Substitutions in a nanobody directed at a Corynebacterium lipoprotein

The starting design is a nanobody that lies against a Corynebacterium lipoprotein, using both its CDR loops and its framework to cover a site made mostly of target loops. All structures and outcomes here come from computation, not from experiment. Residues are numbered sequentially along each chain, not by an antibody convention.

Target: MLKKRLAVIIPLTALTLASCSTENALESHLSSADQSSHQSLNLRSIYGDEWVEFAIVCPYAPKDTVEAELQLEDTPVPRFGFDETQSILVLKSTSSNTEWISFKRTHIVDLCPVLSDYDISFRPTDSTLDFVFNLKNNVWEPTN

Starting design: EVQLVESGGGLVQAGGSLRLSCVASGIIIEDHAMAWYRQPPGNERDWVATIFGDSTIYADSVKGRFTVSRDNAKNTLYLQMNSLEPEDTATYYCWDFKNEIWGQGTLVTVSS

Predicted starting complex, target first:
């Protein structure tokens, strides 16, 4: 989050409303959910209608591989991939803008619980994602 | 101090198999994310496979043909390469993510 601080003591309300809510929307949804129940959700409902596709980027997938599989350029993926602490949600708009949202895999949700069958591809945001809470790891995990 | 030494490369016919080894010293390989990369002649290094913890991931071009593994007692990373194709011809390198260090490489040549 960050830094910003420009000498302007603009009302804190503007700052707090804009940036924090958007970046943590999936975590906010899941952290309030009943851990004993399966959660079915729709990323378009959570992030908004402008986001039409999503992808998941898991640890150690290299930049060139991610860019080739997603047909993107100039992504924020490090050359050798993100480290094992992160799982990344990529949102893609109708105008092909992308939003890259990092999730700490030990905090609330791990988007990458199984990496052996990992596939890097865009899927529609209006498809249903199913989550179950993993009591051992204390995080929500996607099942599909 | 940290050193990675690849071996097992050589000349092989298309459809054949090889197993590459990467012996590590100065680290405990079990605690590290490790990868295999390859550099085809005249090209950039390409990712092949990664292992971290119990997880393995593969480039699409090698899925189903290559297997990355490790032997923690020997502190050694392996790449089992089956159904080799001429486009697999490259110098193969192991990579330690934590120290950001390469081995010296081992050459694999696949003849048609």
């Amino acid at each position: 989050m960050l830094k910003k601080r420009l000498a302007v003591i603009i009302p804190l309300t503007a700052l707090t409303l804009a940036s924090c809510s958007t970046e943590n929307a999936l975590e906010s949804h899941l952290s309030s959910a009943d851990q004993s129940s399966h959660q079915s959700l729709n990323l378009r409902s959570i992030y908004g209608d402008e986001w039409v596709e999503f992808a998941i980027v898991c640890p150690y997938a290299p930049k060139d591989t991610v860019e080739a599989e997603l047909q993107l350029e100039d992504t924020p993926v490090p050359r050798f991939g993100f480290d094992e602490t992160q799982s990344i949600l990529v949102l893609k708009s109708t105008s092909s803008n992308t939003e890259w949202i990092s999730f700490k895999r030990t905090h609330i949700v791990d988007l990458c619980p199984v990496l052996s069958d990992y596939d890097i591809s865009f899927r529609p945001t209006d498809s249903t994602l199913d989550f179950v809470f993993n009591l051992k790891n204390n995080v929500w995990e996607p099942t599909n | 101090e940290v050193q990675l030494v690849e071996s097992g490369g050589g000349l092989v016919q298309a459809g054949g198999s090889l197993r590459l080894s990467c012996v590590a010293s100065g680290i405990i390989i079990e605690d590290h994310a490790m990868a295999w990369y390859r550099q085809p002649p005249g090209n950039e290094r390409d990712w092949v496979a990664t292992i971290f913890g119990d997880s393995t991931i593969y480039a699409d071009s090698v899925k189903g043909r290559f297997t990355v593994s490790r032997d923690n007692a020997k502190n050694t990373l392996y790449l089992q390469m089956n159904s080799l194709e001429p486009e697999d011809t490259a110098t193969y390198y192991c990579w330690d993510f934590k120290n950001e260090i390469w081995g010296q490489g081992t050459l694999v040549t696949v003849s048609s």

Binder residues A33 in CDR1, T50, F52 and I57 in CDR2, and F97 in CDR3 gather around target Y60. Binder Y37, W95, F97 and W102 pack against target F80. Elsewhere, binder W47 rests on target P62 and T65, and binder K63 hydrogen-bonds to the backbone of target Y118.

The predicted effect of A33M+F52Y on binding is strongly detrimental. Binder A33 and F52 both touch target Y60, and F52 also meets target P59 and E84. The mutant cannot be placed reliably. Added bulk may crowd Y60, but the two substitutions cannot be judged separately.

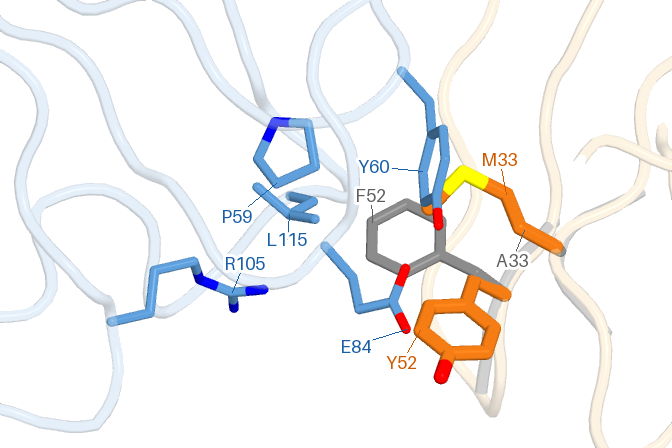
A33M+F52Y laid onto the earlier pose near target P59, Y60 and E84, with old side chains gray, new ones orange and target residues blue. Throughout, dashed lines are the polar contacts of just the one model drawn; the discussion ignores those that don't recur across predictions.

When F52M+T56D+I57M is introduced into the starting design, modelled binding is weakened. Binder M52 keeps target Y60 and E84 but trades P59 for L115, and position 56 remains peripheral. Binder positions 50 and 57 both lose their packing on Y60, which may explain the decline.

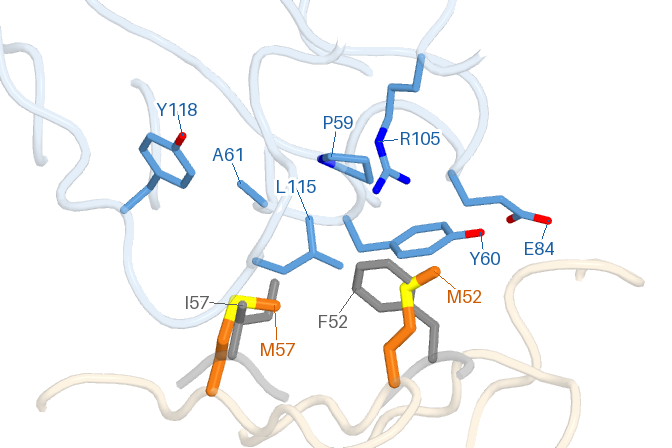
F52M and I57M near target P59, Y60, E84 and L115.

The T50Y+T56F mutant is expected to bind far worse. Binder T50 sits against target Y60, whereas T56 only grazes target L115 and S116. No dependable pose emerges, perhaps because a ring does not fit at position 50.

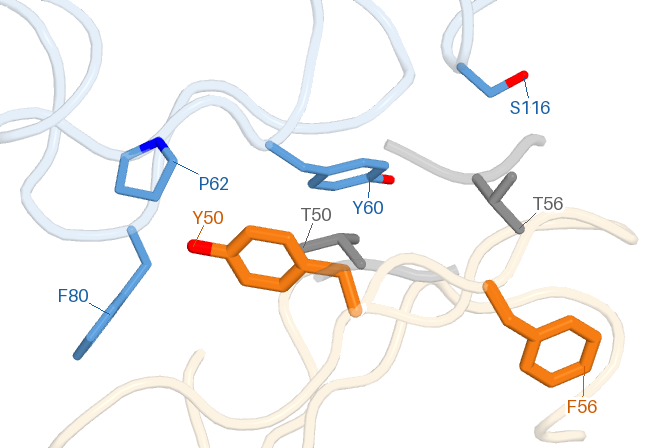
T50Y+T56F near target Y60, P62 and S116.

The computed effect of F52D+S55G is also very unfavorable, leaving the pose uncertain. An acid replaces the ring beside target E84, and glycine removes the side chain that met target L115. Charge repulsion and lost packing are both plausible causes.

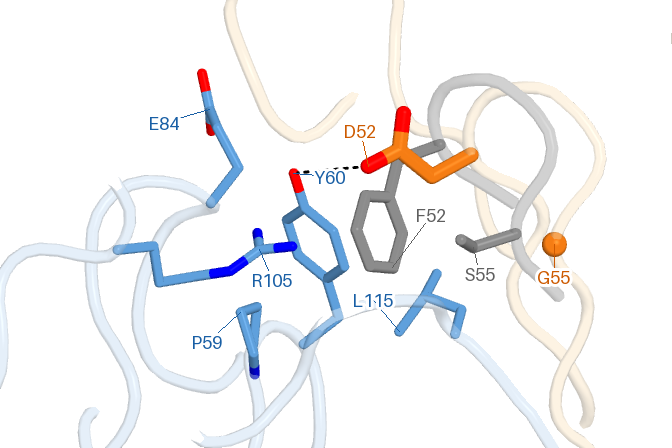
F52D+S55G near target Y60, E84 and L115.

When F52M is introduced alone, predicted binding is greatly weakened, and no trustworthy pose remains. Flexible methionine seems a poor replacement for a flat ring against target P59 and Y60. The contacts do not explain why it fares less badly alongside T56D+I57M.

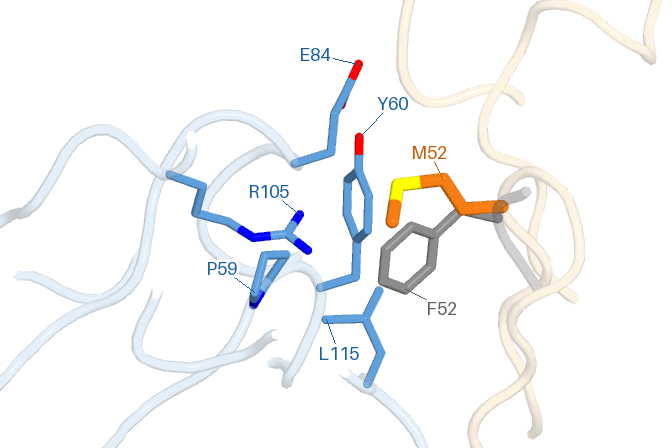
F52M beside target P59, Y60 and E84.

The F52K+T56I+F97Y mutant is predicted to bind much worse. It alters binder rings that touch target Y60, along with the peripheral T56. With no reliable new contacts to inspect, the loss cannot be assigned to any one substitution.

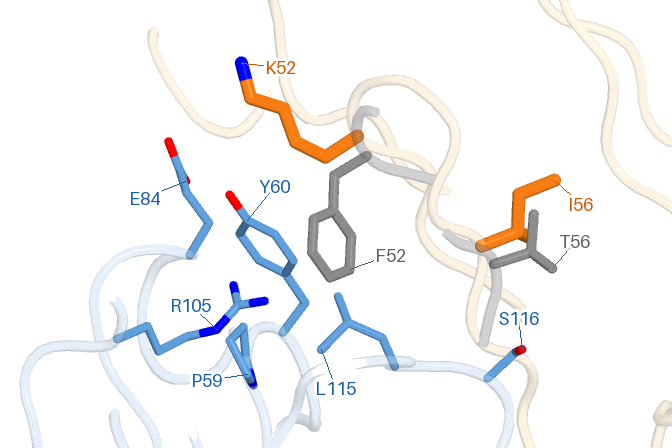
F52K and T56I near target Y60, E84 and S116.

The modelled effect of F97V on binding is detrimental. Binder F97 spans target Y60 and F80, but valine reaches only Y60. The shorter side chain apparently cannot bridge the two rings.

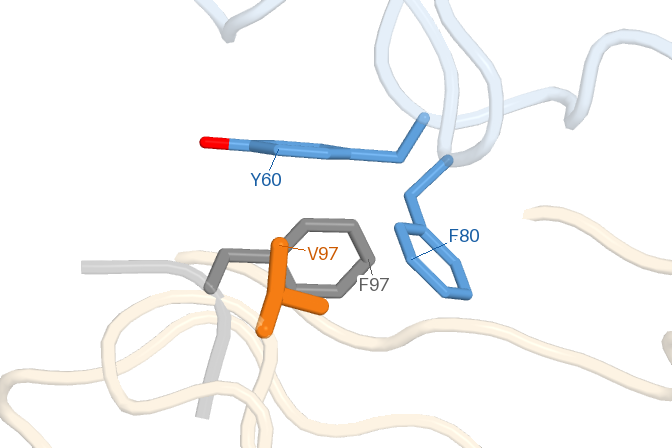
F97V with target Y60 and F80.

With F52M+W95Y in the starting design, computed binding falls sharply and the mutant finds no convincing placement. W95Y shrinks a ring that lies against target F80, but F52M alone is already very damaging, so the tolerance of binder position 95 remains unknown.

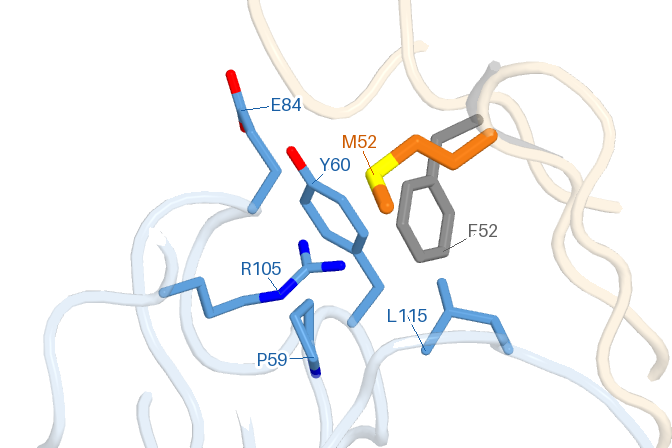
F52M near target P59, Y60 and E84.

The A33F mutant is expected to bind far worse, and its pose is unresolved. The methyl group of binder A33 already touches target Y60. Together with the mutant containing A33M, this suggests there is little room for a larger side chain.

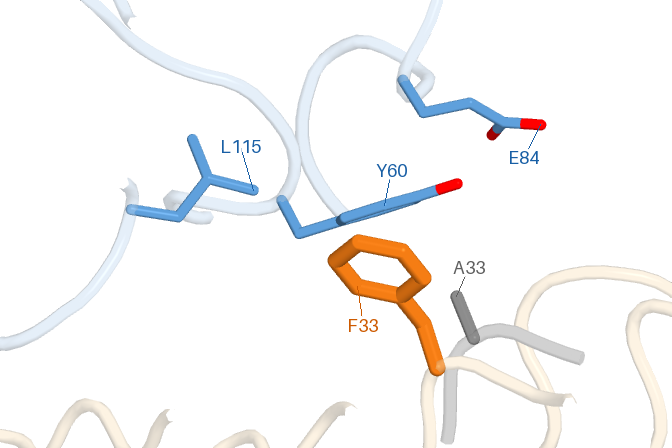
A33F near target Y60, E84 and L115.

The predicted effect of S55Y+F97Y on binding is favorable. Where serine touched target L115, binder Y55 packs against target P59 and Y60 and hydrogen-bonds to the P59 backbone. Binder Y97 preserves the bridge between target Y60 and F80. Binder F52 loses P59 and I57 loses Y60, so Y55 seems to take over some of their work, although its contribution is not isolated here. This mutant becomes the best design so far.

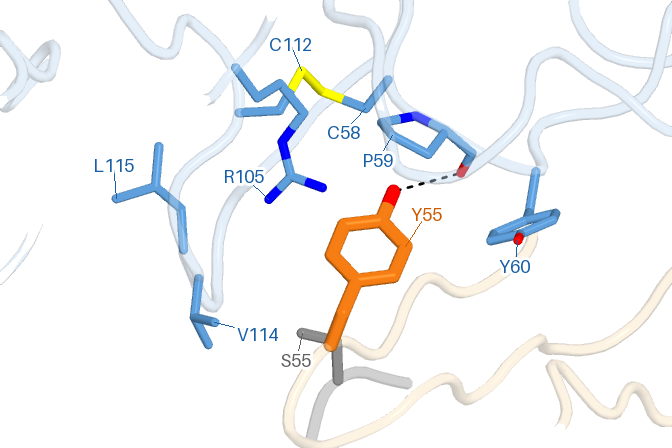
S55Y among target P59, Y60, R105 and L115.

When F52K+D54S+I57N is introduced into the best design so far, modelled binding is improved, and all three substitutions are kept. Binder K52 still packs against target Y60 and E84 and adds a salt bridge to E84, as suits a long hydrocarbon chain with a positive tip. Binder N57 exchanges packing on target Y118 for a hydrogen bond to the P59 backbone, while position 54 still just brushes target V114. Binder Y55 gives up its own bond to P59 but gains target R105, and binder W47 gains target Y60 and A61. F52K appeared earlier in an unfavorable mutant, so its value may depend on neighbors such as Y55.

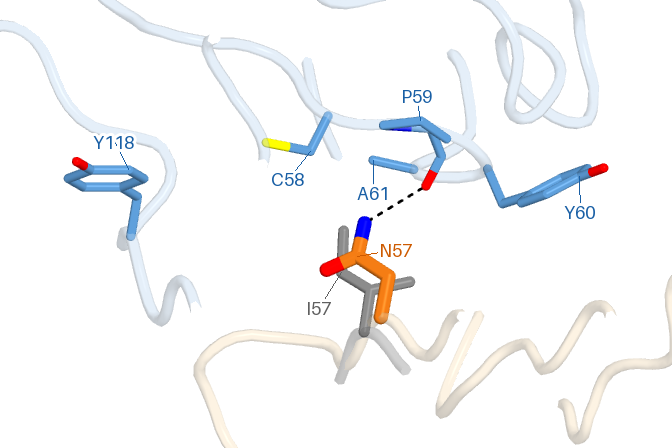
I57N near target P59, Y60, A61 and Y118.

The Y55D mutant of this new design is predicted to bind far worse. Aspartate touches target L115 instead of P59, Y60 and R105. The pose shifts, binder W47 loses its recent contacts, and the K52 salt bridge breaks. The tyrosine appears to support the surrounding interface.

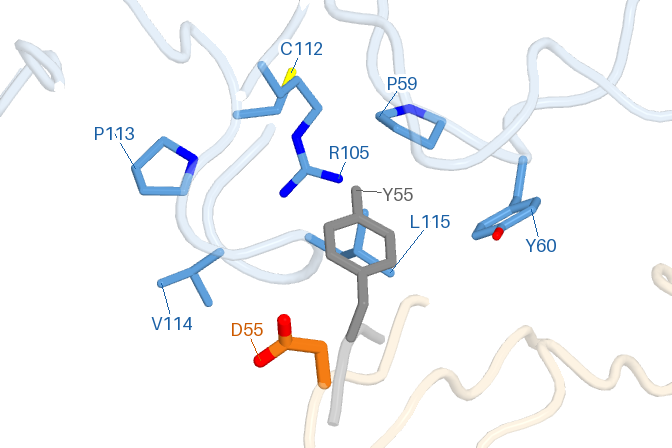
Y55D near target P59, Y60, R105 and L115.

The computed effect of Y55G is likewise strongly detrimental, with no credible pose. Glycine removes the ring without adding charge, so lost packing on target P59, Y60 and R105 is the simplest explanation for both replacements of Y55.

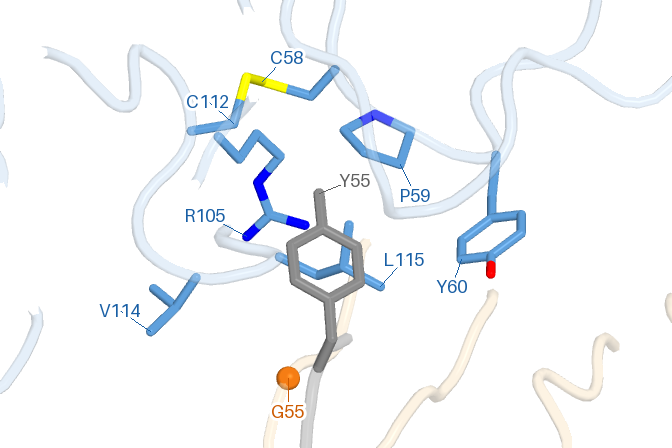
Y55G near target P59, Y60 and R105.

When Y97R is introduced, predicted binding is severely weakened. Tyrosine lies against target Y60 and F80, whereas arginine makes no lasting contact and the binder shifts. Taken with F97V, this suggests that the position needs an aromatic ring and that length alone is insufficient.

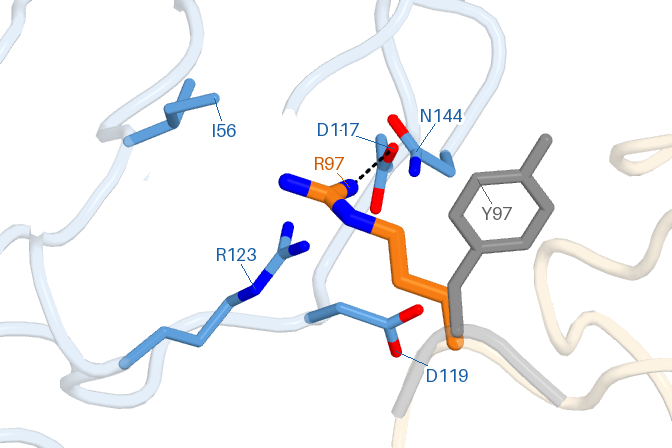
Y97R, with the old binder laid onto the new pose, near target D117, D119 and R123.

The K98D mutant is expected to bind better, and it becomes the best design so far. Neither residue at this CDR3 position holds a contact with the target, and the salt bridge from binder K52 to target E84 is lost. The contacts do not explain the gain.

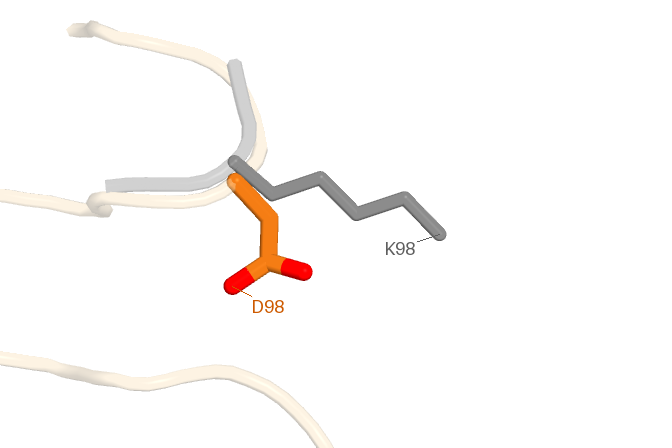
K98D, with no target residue close enough to be drawn.

The modelled effect of G53E on binding is about neutral. Neither glycine nor glutamate at this CDR2 position steadily engages the target, which may be why the change is tolerated. It is not carried forward.

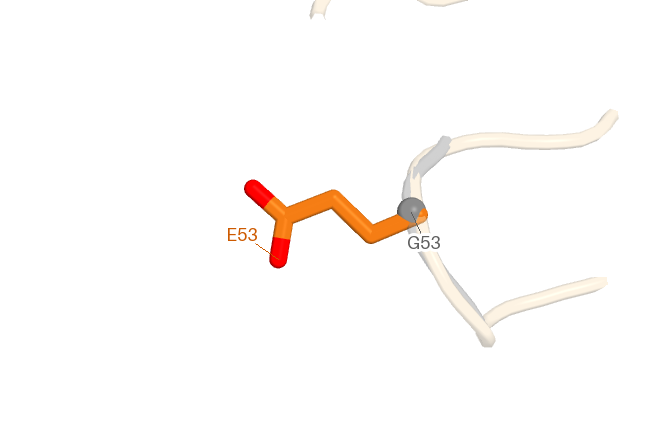
G53E, with no target residue near enough to show.

When K52F+S54D+N57I restores the original residues at these positions, computed binding is greatly weakened. Binder F52 touches target Y60 and E84 as lysine does, and position 54 stays marginal. Binder I57 packs against target A61 and Y118, but its side chain cannot hydrogen-bond to P59. Binder Y55 regains that bond and loses target R105, while W47 loses target Y60 and A61. The reversal supports the three substitutions as a group without singling one out.

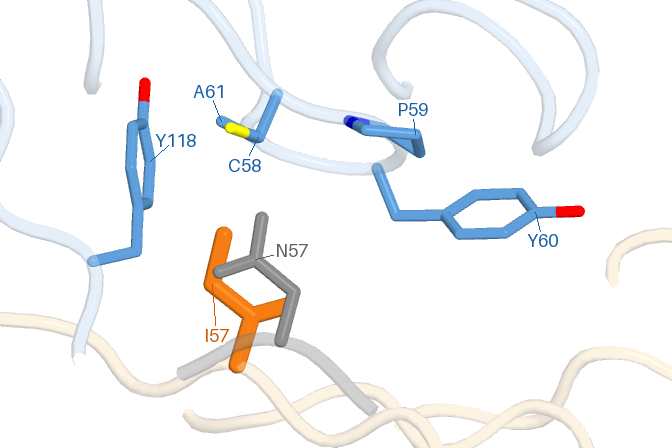
N57I near target P59, A61 and Y118.

The best design overall carries F52K+D54S+S55Y+I57N+F97Y+K98D. It is predicted to bind far better than the starting design, and its interface is modelled with confidence.

Final design: EVQLVESGGGLVQAGGSLRLSCVASGIIIEDHAMAWYRQPPGNERDWVATIKGSYTNYADSVKGRFTVSRDNAKNTLYLQMNSLEPEDTATYYCWDYDNEIWGQGTLVTVSS

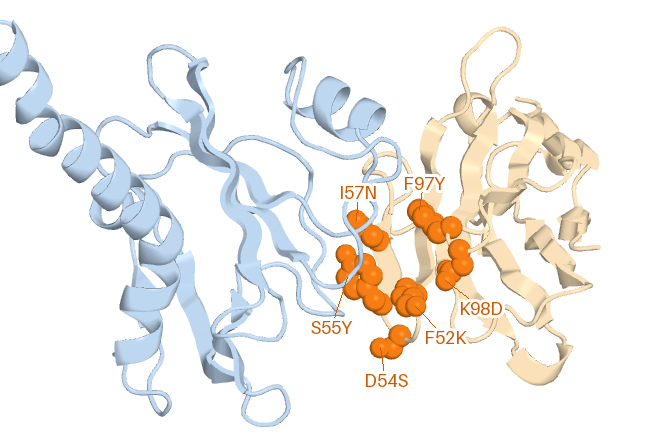
The final complex, with the target pale blue, the binder pale orange and side chains that differ from the start as orange spheres.

The predictions favor a binder that encloses target Y60 and F80. An aromatic residue at binder position 97 bridges them, and tyrosine at 55 covers target P59, Y60 and R105. In that setting, binder K52 beside target E84 and N57 at the P59 backbone are favored together with S54, although the salt bridge seems dispensable. Aspartate is preferred to lysine at 98 for no evident structural reason.

Retained binder residues complete the modelled interface: A33 and T50 meet target Y60; Y37, W95 and W102 surround target F80; W47 lies along target Y60 to P62; and binder D60 and K63 make polar contacts with target Y118 to I120. The predictions disfavor bulk at binder position 33 and possibly 50, methionine and possibly aspartate at 52, and loss of the ring at 55 or 97.